Antibody substitutions against a bacterial ODP domain-containing protein

An arginine projecting from a helix is the most distinctive residue of this site on the target, a bacterial ODP domain-containing protein. Both chains of the starting antibody Fv approach it. All structures here are computed, and every effect on binding is a prediction drawn from them, not a measurement.

Target sequence: MTTVSEIAPDLFRISTFVKEFDLQFNQFLVRDEEPLLFHTGPRVMFAAVRDAVATLLNPAKVKWVGFSHLEADECGALPEWQQLAPESTAVCSLVGKGVLP

Starting Fv: VH: QVQLQQSGAELMNPGASVKISCKSTGYSITGQIIEWVKQRPGHGLEWMGEILAGTGFTNHNEKFKGKAIFTADASSNTAYMELSSLTSEDSAVYYCARLEYEDDPTVRYWGQGTLVTVSA VL: DVLMTQTPLSLPVSLGDQASISCRSSQTIQGYGANKTIEWYLQKPGQSPKLLIYKASNRYSGVPDRVSGSGSGTDFTLKISRVEAEDLGVYYCFQILFGPRTFGGGTKLEIK

Folding the sequences together gives this model.
């Protein structure tokens, strides 16, 4: 079950609980003139995350796709996001940077 | 001016397979979502699943896993759905639809439908 | 799967009548923007479905003012204030938030 919560002004948490594994996956969307999606989730979750983003803004307008590590839960659907939002750019935070909103 | 042209009606024997085409004209399908929808007489519309053309990502309604395979060919600008092990329950009109996120609002452009009839 | 239950299944009307079609979801459509995942389509015989309402209440281009959508939670409604011949056909609600995407069972709007 995928849910969307506004946890701060224009900052949204997209949460998916996967019952089979008793795990929660989280992504964060910054709604802005240049939207940022932080973490994509694993590839199998691309459609669920896309549809959750669509409740907030046009998914094809995502400008930045961010992650901290090259792991499936962070960037597993990166190719799909880059196809859907062809003007998007993948960004990886550097170690020690904690200035995200 | 996005147009989706589907292949023509098919009359099939039980147990056979059929491949329905959905050709996009006007714009490339690469990076677009192509959805497939089934309509049996008297049963309304049923969403079967989708493909993101360009990556090969597919997402199925679980009911149609093992029944339908979605593919896309960027060079011919065509999406395909293959139905296997046909039964009378597969007799329906099948639509493809392109979900266009670049538009505001996001809209679907529908093909004309393909009638598949599976003989009893 | 989220079940979308439309009522009535058949809605016979006279031209000029008001028509109201209900769509109820088996799960509450709640959370930020969740009600915006509801669409309404009209399908005429021999044609593909046509979008009428997106994001629960917004009319698509070319859809007349007499057609409106509303609702939240589990209850969504399409209304036509004065039915005209061009409004006849089968209406479907559609939810796009929860996988798989699901249509309602349809409501046939027809002349008495």
């Amino acid at each position: 079950m995928t849910t969307v919560s506004e946890i701060a002004p224009d900052l949204f948490r997209i949460s998916t609980f996967v019952k089979e594994f008793d795990l929660q996956f989280n992504q964060f969307l910054v709604r802005d003139e240049e939207p940022l999606l932080f973490h994509t989730g694993p590839r199998v979750m691309f459609a669920a995350v896309r549809d959750a983003v669509a409740t907030l803004l046009n998914p094809a307008k995502v400008k930045w796709v961010g992650f901290s590590h090259l792991e499936a839960d962070e960037c597993g659907a990166l190719p799909e996001w880059q196809q859907l939002a062809p003007e998007s750019t993948a960004v990886c935070s550097l170690v020690g940077k904690g200035v995200l909103p | 001016q996005v147009q989706l042209q589907q292949s023509g009606a098919e009359l099939m024997n039980p147990g056979a397979s059929v491949k329905i085409s959905c050709k996009s004209t006007g714009y490339s399908i690469t990076g677009q979502i192509i959805e497939w929808v089934k309509q049996r007489p008297g049963h309304g519309l049923e969403w079967m699943g989708e493909i993101l053309a360009g990556t090969g990502f597919t997402n199925h309604n679980e009911k149609f896993k093992g029944k339908a395979i979605f593919t896309a060919d960027a060079s011919s600008n065509t999406a395909y759905m293959e139905l296997s092990s046909l039964t009378s329950e597969d007799s329906a009109v099948y639509y493809c639809a392109r979900l266009e996120y670049e538009d505001d609002p996001t809209v679907r452009y529908w093909g004309q439908g393909t009638l598949v009839t599976v003989s009893a | 799967d989220v079940l979308m239950t439309q009522t009535p299944l058949s809605l016979p009307v006279s031209l000029g009548d008001q028509a109201s079609i209900s769509c109820r979801s088996s799960q509450t459509i709640q959370g930020y923007g969740a009600n915006k995942t509801i669409e309404w389509y009209l399908q005429k015989p021999g044609q593909s479905p046509k979008l009428l309402i997106y994001k629960a209440s917004n009319r698509y281009s070319g859809v007349p003012d007499r057609v409106s959508g509303s609702g939240s939670g589990t209850d969504f409604t399409l209304k036509i204030s004065r039915v005209e011949a061009e409004d006849l056909g089968v209406y479907y609600c559609f939810q796009i938030l929860f996988g798989p995407r699901t249509f309602g069972g349809g409501t046939k709007l027809e002349i008495k």

Numbering is sequential along each chain. The arginine, target Arg50, forms a salt bridge with heavy-chain Glu50 and a hydrogen bond with heavy-chain Tyr101. Each step modifies the current lead, initially the starting Fv.

Step 1, heavy-chain G31N and F57L: predicted binding deteriorates sharply versus the current lead. Gly31 in CDR-H1 makes a backbone hydrogen bond to target Gln83, whereas Asn31 only grazes Gln83 and Pro86. In CDR-H2, Leu57 keeps the phenylalanine's contacts with target Arg43, Phe46 and Glu80 but loses Ala47. This step alone cannot apportion the cost.

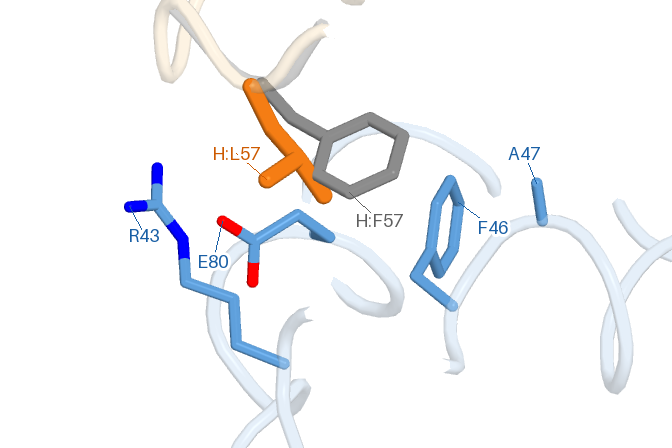
Heavy-chain F57L, with the old side chain gray, the new one orange, and target Arg43, Phe46, Ala47 and Glu80 blue. Throughout, dashed lines are the polar contacts of just the one model drawn; a bond that most other predictions lack is treated as absent in the text.

In step 2, the heavy-chain G54K and T106K changes are predicted to hurt binding badly. Gly54 lightly contacts target Gln83, as Thr106 does target Asn58, and the variant cannot be placed reliably. Long, charged side chains may be hard to accommodate here, but the contacts do not establish a cause.

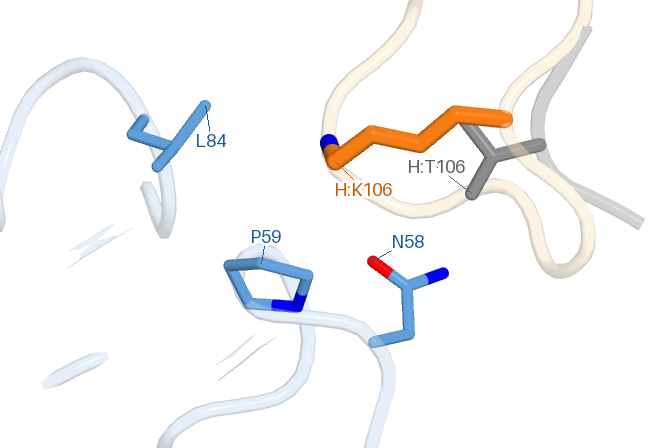
Heavy-chain T106K, overlaid on the earlier pose near target Asn58, Pro59 and Leu84.

In step 3, heavy-chain L52F with light-chain R101W makes the modelled antibody hold the target far less tightly. Leu52 rests against target Phe46 and Glu80, while Arg101 pairs with target Asp51 despite the nearby positive charge of Arg50. No dependable pose emerges. Added bulk and removal of the charge pair are both plausible causes.

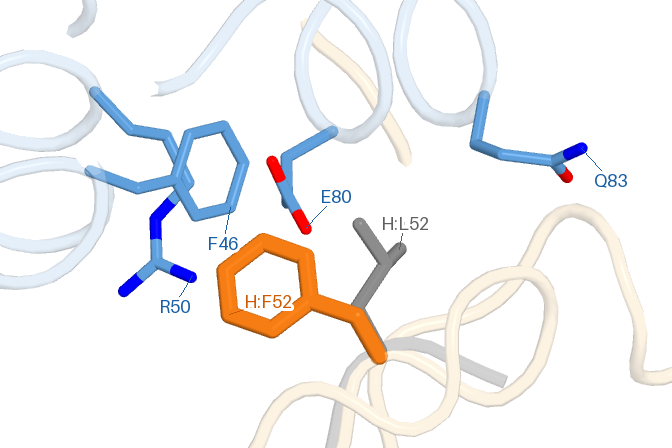
Heavy-chain L52F, overlaid on the earlier pose near target Phe46, Arg50, Glu80 and Gln83.

The main finding of step 4, heavy-chain F57L with E102G, is that it strengthens the predicted interaction. Leu57 again covers target Arg43, Phe46 and Glu80. In CDR-H3, Gly102 gives up a salt bridge to target Lys61 and only brushes Asn58, to which heavy-chain Tyr101 loses its backbone hydrogen bond. These losses do not explain the gain, but the result makes G31N the likelier liability in step 1. This variant becomes the current lead.

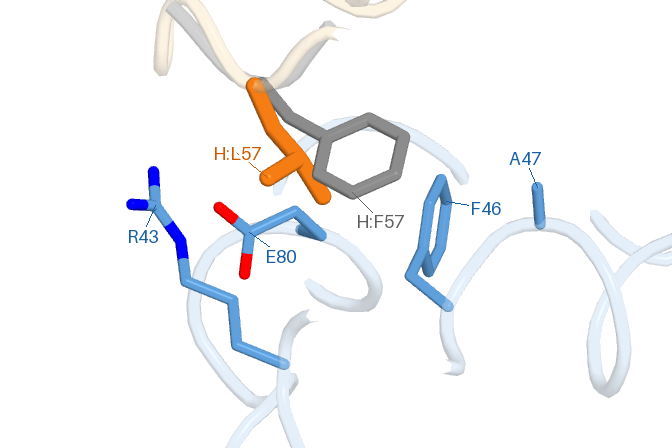
Heavy-chain F57L beside target Arg43, Phe46, Ala47 and Glu80.

Step 5, light-chain I29D and F98P: computed binding improves over the current lead. Position 29 has no lasting target contact before or after, and Pro98 drops the phenylalanine's contact with target Met1. Elsewhere, light-chain Asn35 now lies against target Thr55 and hydrogen-bonds to its backbone, and light-chain Ile96 meets target Asp51. The benefit may therefore come indirectly, from repositioned loops. Both substitutions are carried forward.

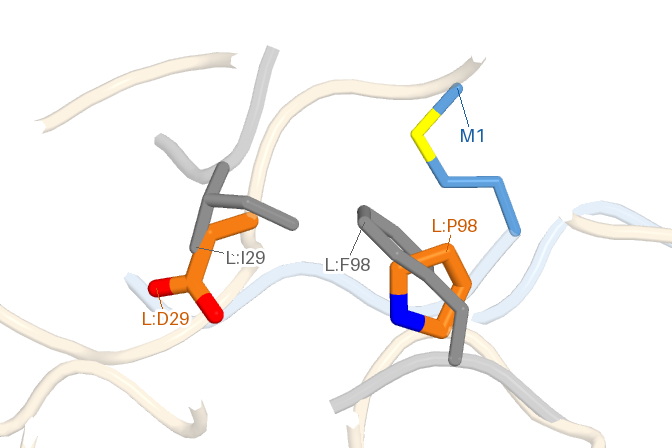
Light-chain F98P and I29D, shown with target Met1.

In step 6, the heavy-chain L57A and light-chain Y32S changes hurt predicted binding. Ala57 retains target Glu80 but no longer reaches Arg43 or Phe46. Tyr32 spans target Val4, Glu6, Phe12 and Leu56 and hydrogen-bonds to Glu6, whereas Ser32 reaches only Val4. The light-chain Asn35 hydrogen bond also disappears. Both short side chains probably leave nonpolar surface uncovered.

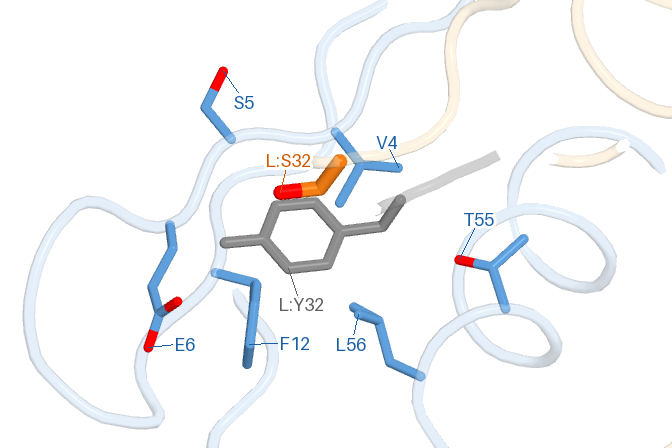
Light-chain Y32S beside target Val4, Glu6, Phe12 and Leu56.

In step 7, heavy-chain L52K and G102P are expected to loosen the antibody's hold greatly. Lys52 abandons target Phe46 and Glu80, although Pro102 picks up target Thr55 and Leu56. Heavy-chain Gly31 and Thr55 lose their interactions with target Gln83, and light-chain Leu97 leaves target Asp51. Such scattered losses suggest a shift of the whole interface.

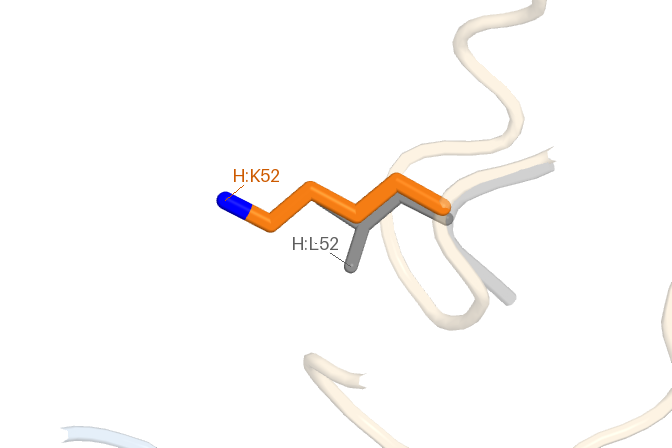
Heavy-chain L52K, with the old binder overlaid on the new pose and no target residue near enough to draw.

The key point of step 8, heavy-chain L57I with Y101S, is that it greatly weakens the predicted interaction. Besides hydrogen-bonding to target Arg50, Tyr101 lies against that residue, Pro59 and Leu84. The variant has no trustworthy pose. Serine is probably too small to replace the ring, although isoleucine's different branching near target Phe46 may contribute.

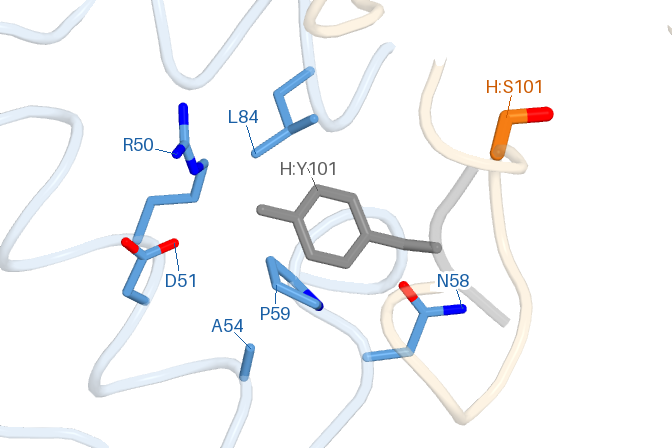
Heavy-chain Y101S, overlaid on the earlier pose near target Arg50, Pro59 and Leu84.

Step 9, heavy-chain T30A and Y101F: predicted binding holds roughly steady. Position 30 skims target Gln83 either way. Phe101 loses the hydrogen bond to target Arg50 but preserves the ring's contacts and adds Ala54, while heavy-chain Leu52 gains target Gln83. The hydroxyl thus appears dispensable, or its loss is offset. The current lead is retained.

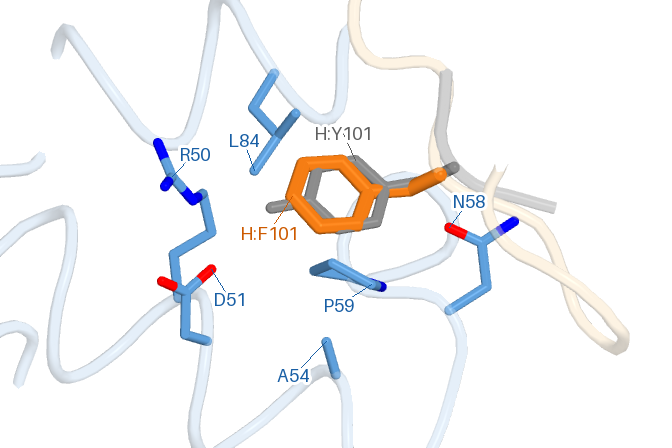
Heavy-chain Y101F beside target Arg50, Ala54, Pro59 and Leu84.

In step 10, the heavy-chain L52V and L57Y changes severely hurt modelled binding. Val52 meets target Pro86 in place of Phe46 and Glu80. Tyr57 keeps target Phe46 but trades Arg43 and Glu80 for Gln83, Leu84 and a hydrogen bond to Arg50. Heavy-chain Asn59 also loses target Ala47. CDR-H2 seems to slide into a less favorable position.

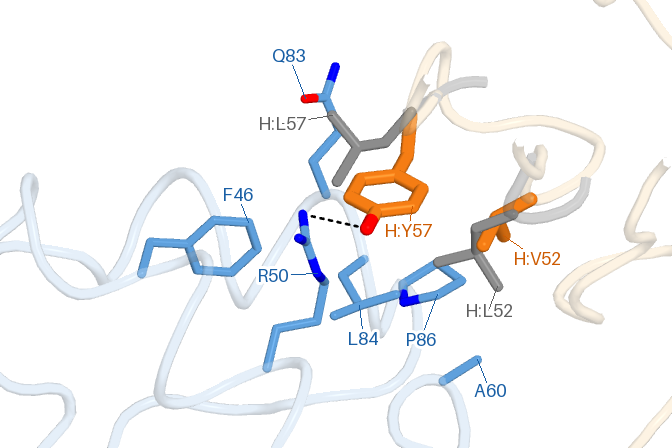
Heavy-chain L57Y and L52V, with the old binder overlaid on the new pose near target Phe46, Arg50, Gln83, Leu84 and Pro86.

In step 11, heavy-chain A53P and Y101F leave the antibody predicted to hold about as tightly as before. Neither residue at position 53 engages the target consistently. Phe101 repeats its step 9 contacts, and target Gln83 gains heavy-chain Leu52 while losing its hydrogen bond with heavy-chain Gly31 and its packing with heavy-chain Thr55. Losing that bond is therefore unlikely to explain step 1 by itself. Neither substitution is kept.

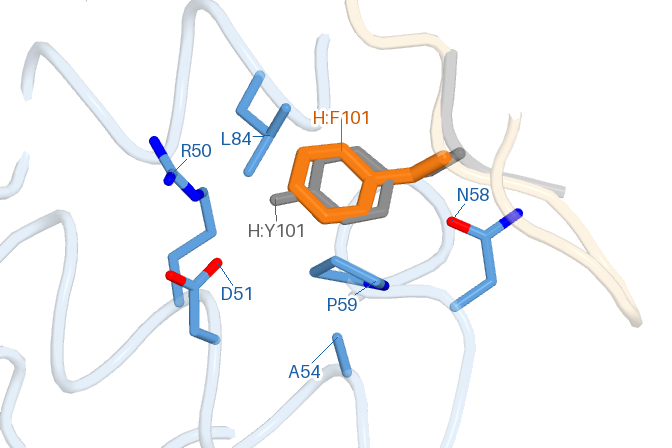
Heavy-chain Y101F among target Arg50, Ala54, Asn58, Pro59 and Leu84.

The result of step 12, heavy-chain G54M with light-chain N35D, is a much weaker computed interaction. No reliable pose is found. As in step 2, a long side chain replaces the glycine beside target Gln83, suggesting limited room or a need for glycine's backbone freedom. However, Asp35 also lacks the amide with which asparagine can donate a hydrogen bond to the target Thr55 backbone.

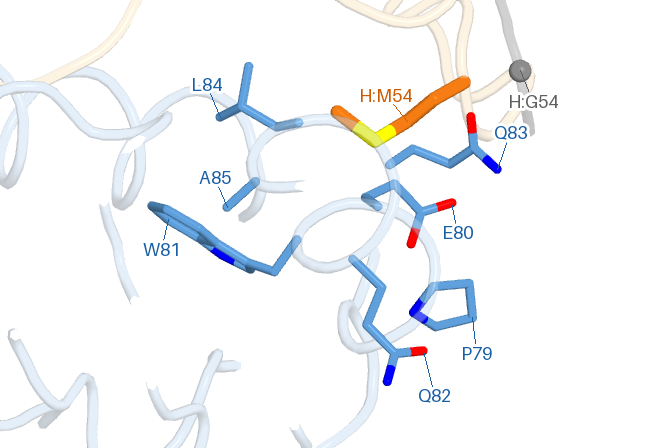
Heavy-chain G54M, overlaid on the earlier pose near target Pro79, Glu80, Gln83 and Leu84.

Step 13, heavy-chain L57S and light-chain G31R: predicted binding deteriorates versus the current lead. Ser57 hydrogen-bonds to target Arg43 and Glu80 but gives up packing against Arg43 and Phe46. On the light chain, Arg31 reaches target Met1 and Thr3, where glycine only grazed target Thr55. Light-chain Lys36 replaces Asn35 against that threonine, and light-chain Asn35 and Tyr32 lose their hydrogen bonds. The new contacts apparently do not repay these losses.

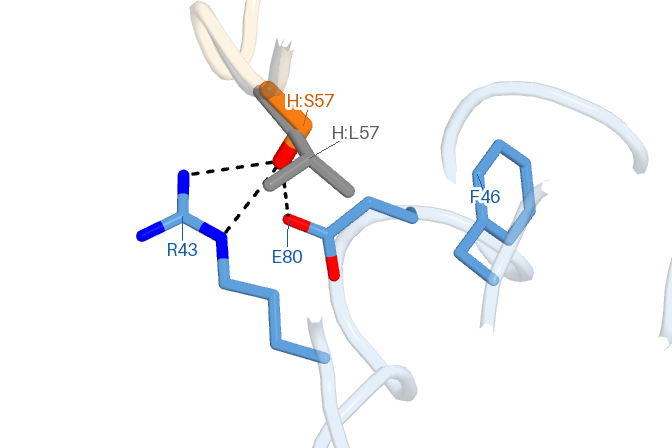
Heavy-chain L57S beside target Arg43, Phe46 and Glu80.

In step 14, the heavy-chain Y101P and light-chain Y32H changes are predicted to hurt binding substantially. Pro101 loses target Arg50 and Pro59 and only skims Asn58, Ala60 and Leu84. His32 preserves most of the tyrosine's interactions, including the hydrogen bond to target Glu6, but misses Val4. The missing aromatic ring at position 101 is the likelier cause.

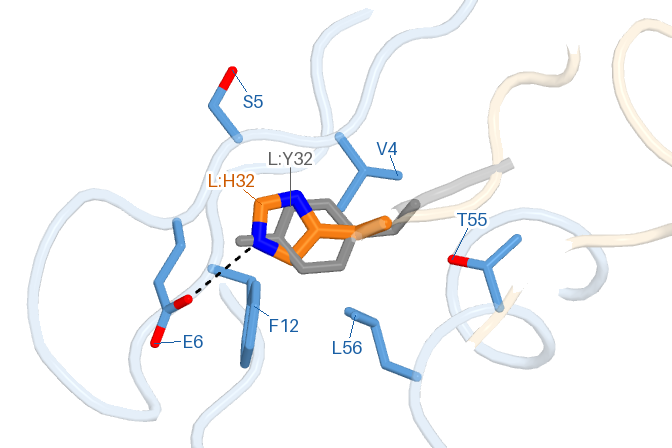
Light-chain Y32H beside target Val4, Glu6, Phe12 and Leu56.

In step 15, heavy-chain L57E and N59I make the modelled antibody bind far less tightly. Leu57 and Asn59 together cover target Arg43, Phe46, Ala47 and Glu80, and the variant has no well-defined pose. Glutamate may be repelled by target Glu80 and suit Phe46 poorly, but its effect cannot be separated from that of N59I.

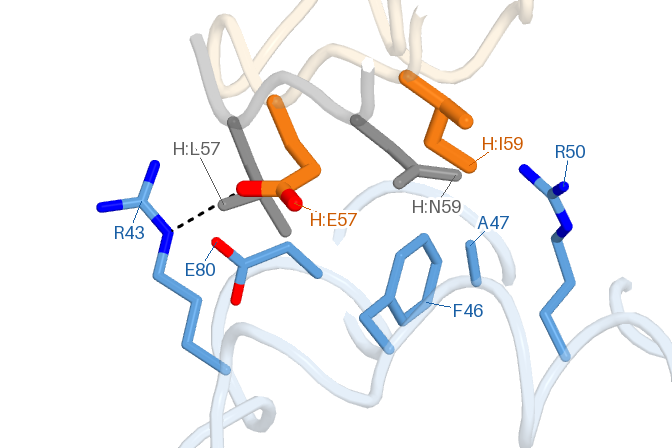
Heavy-chain L57E and N59I, shown with target Arg43, Phe46, Ala47, Arg50 and Glu80.

The best design overall is the lead from step 5, carrying heavy-chain F57L and E102G and light-chain I29D and F98P. It is predicted to bind far better than the starting Fv, and its interface is modelled with confidence.

Final Fv: VH: QVQLQQSGAELMNPGASVKISCKSTGYSITGQIIEWVKQRPGHGLEWMGEILAGTGLTNHNEKFKGKAIFTADASSNTAYMELSSLTSEDSAVYYCARLEYGDDPTVRYWGQGTLVTVSA VL: DVLMTQTPLSLPVSLGDQASISCRSSQTDQGYGANKTIEWYLQKPGQSPKLLIYKASNRYSGVPDRVSGSGSGTDFTLKISRVEAEDLGVYYCFQILPGPRTFGGGTKLEIK

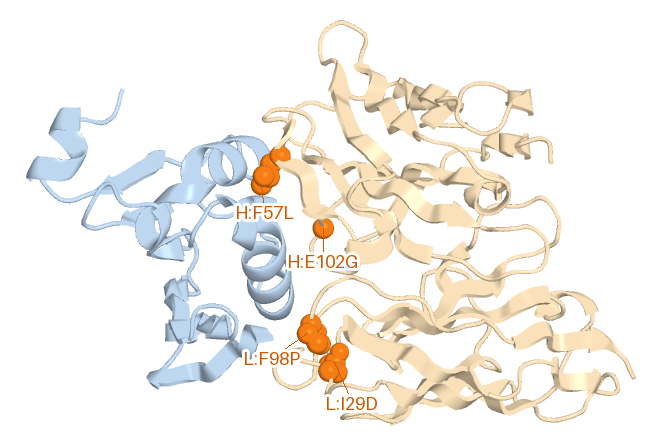
The final complex, with the target pale blue, the binder pale orange and side chains that differ from the start as orange spheres.

The predictions favor a binder that surrounds target Arg50 with heavy-chain Ile33, acidic Glu50 and an aromatic ring, tyrosine or phenylalanine, at heavy-chain position 101, while light-chain Arg101 pairs with target Asp51. Around target Phe46 and Glu80 they favor medium-sized nonpolar side chains, namely leucines at heavy-chain positions 52 and 57, with Gly54 and Thr55 retained between them. On the light chain they favor Tyr32 across the target's Val4, Glu6, Phe12 and Leu56 patch, and Asn35 at the target Thr55 backbone.

Because the substitutions come in pairs, these assignments remain inferences. With that caution, the predictions disfavor removing the aromatic ring at heavy-chain position 101, charging or shrinking either leucine, enlarging heavy-chain Gly31 or Gly54, and trading broad nonpolar packing for hydrogen bonds.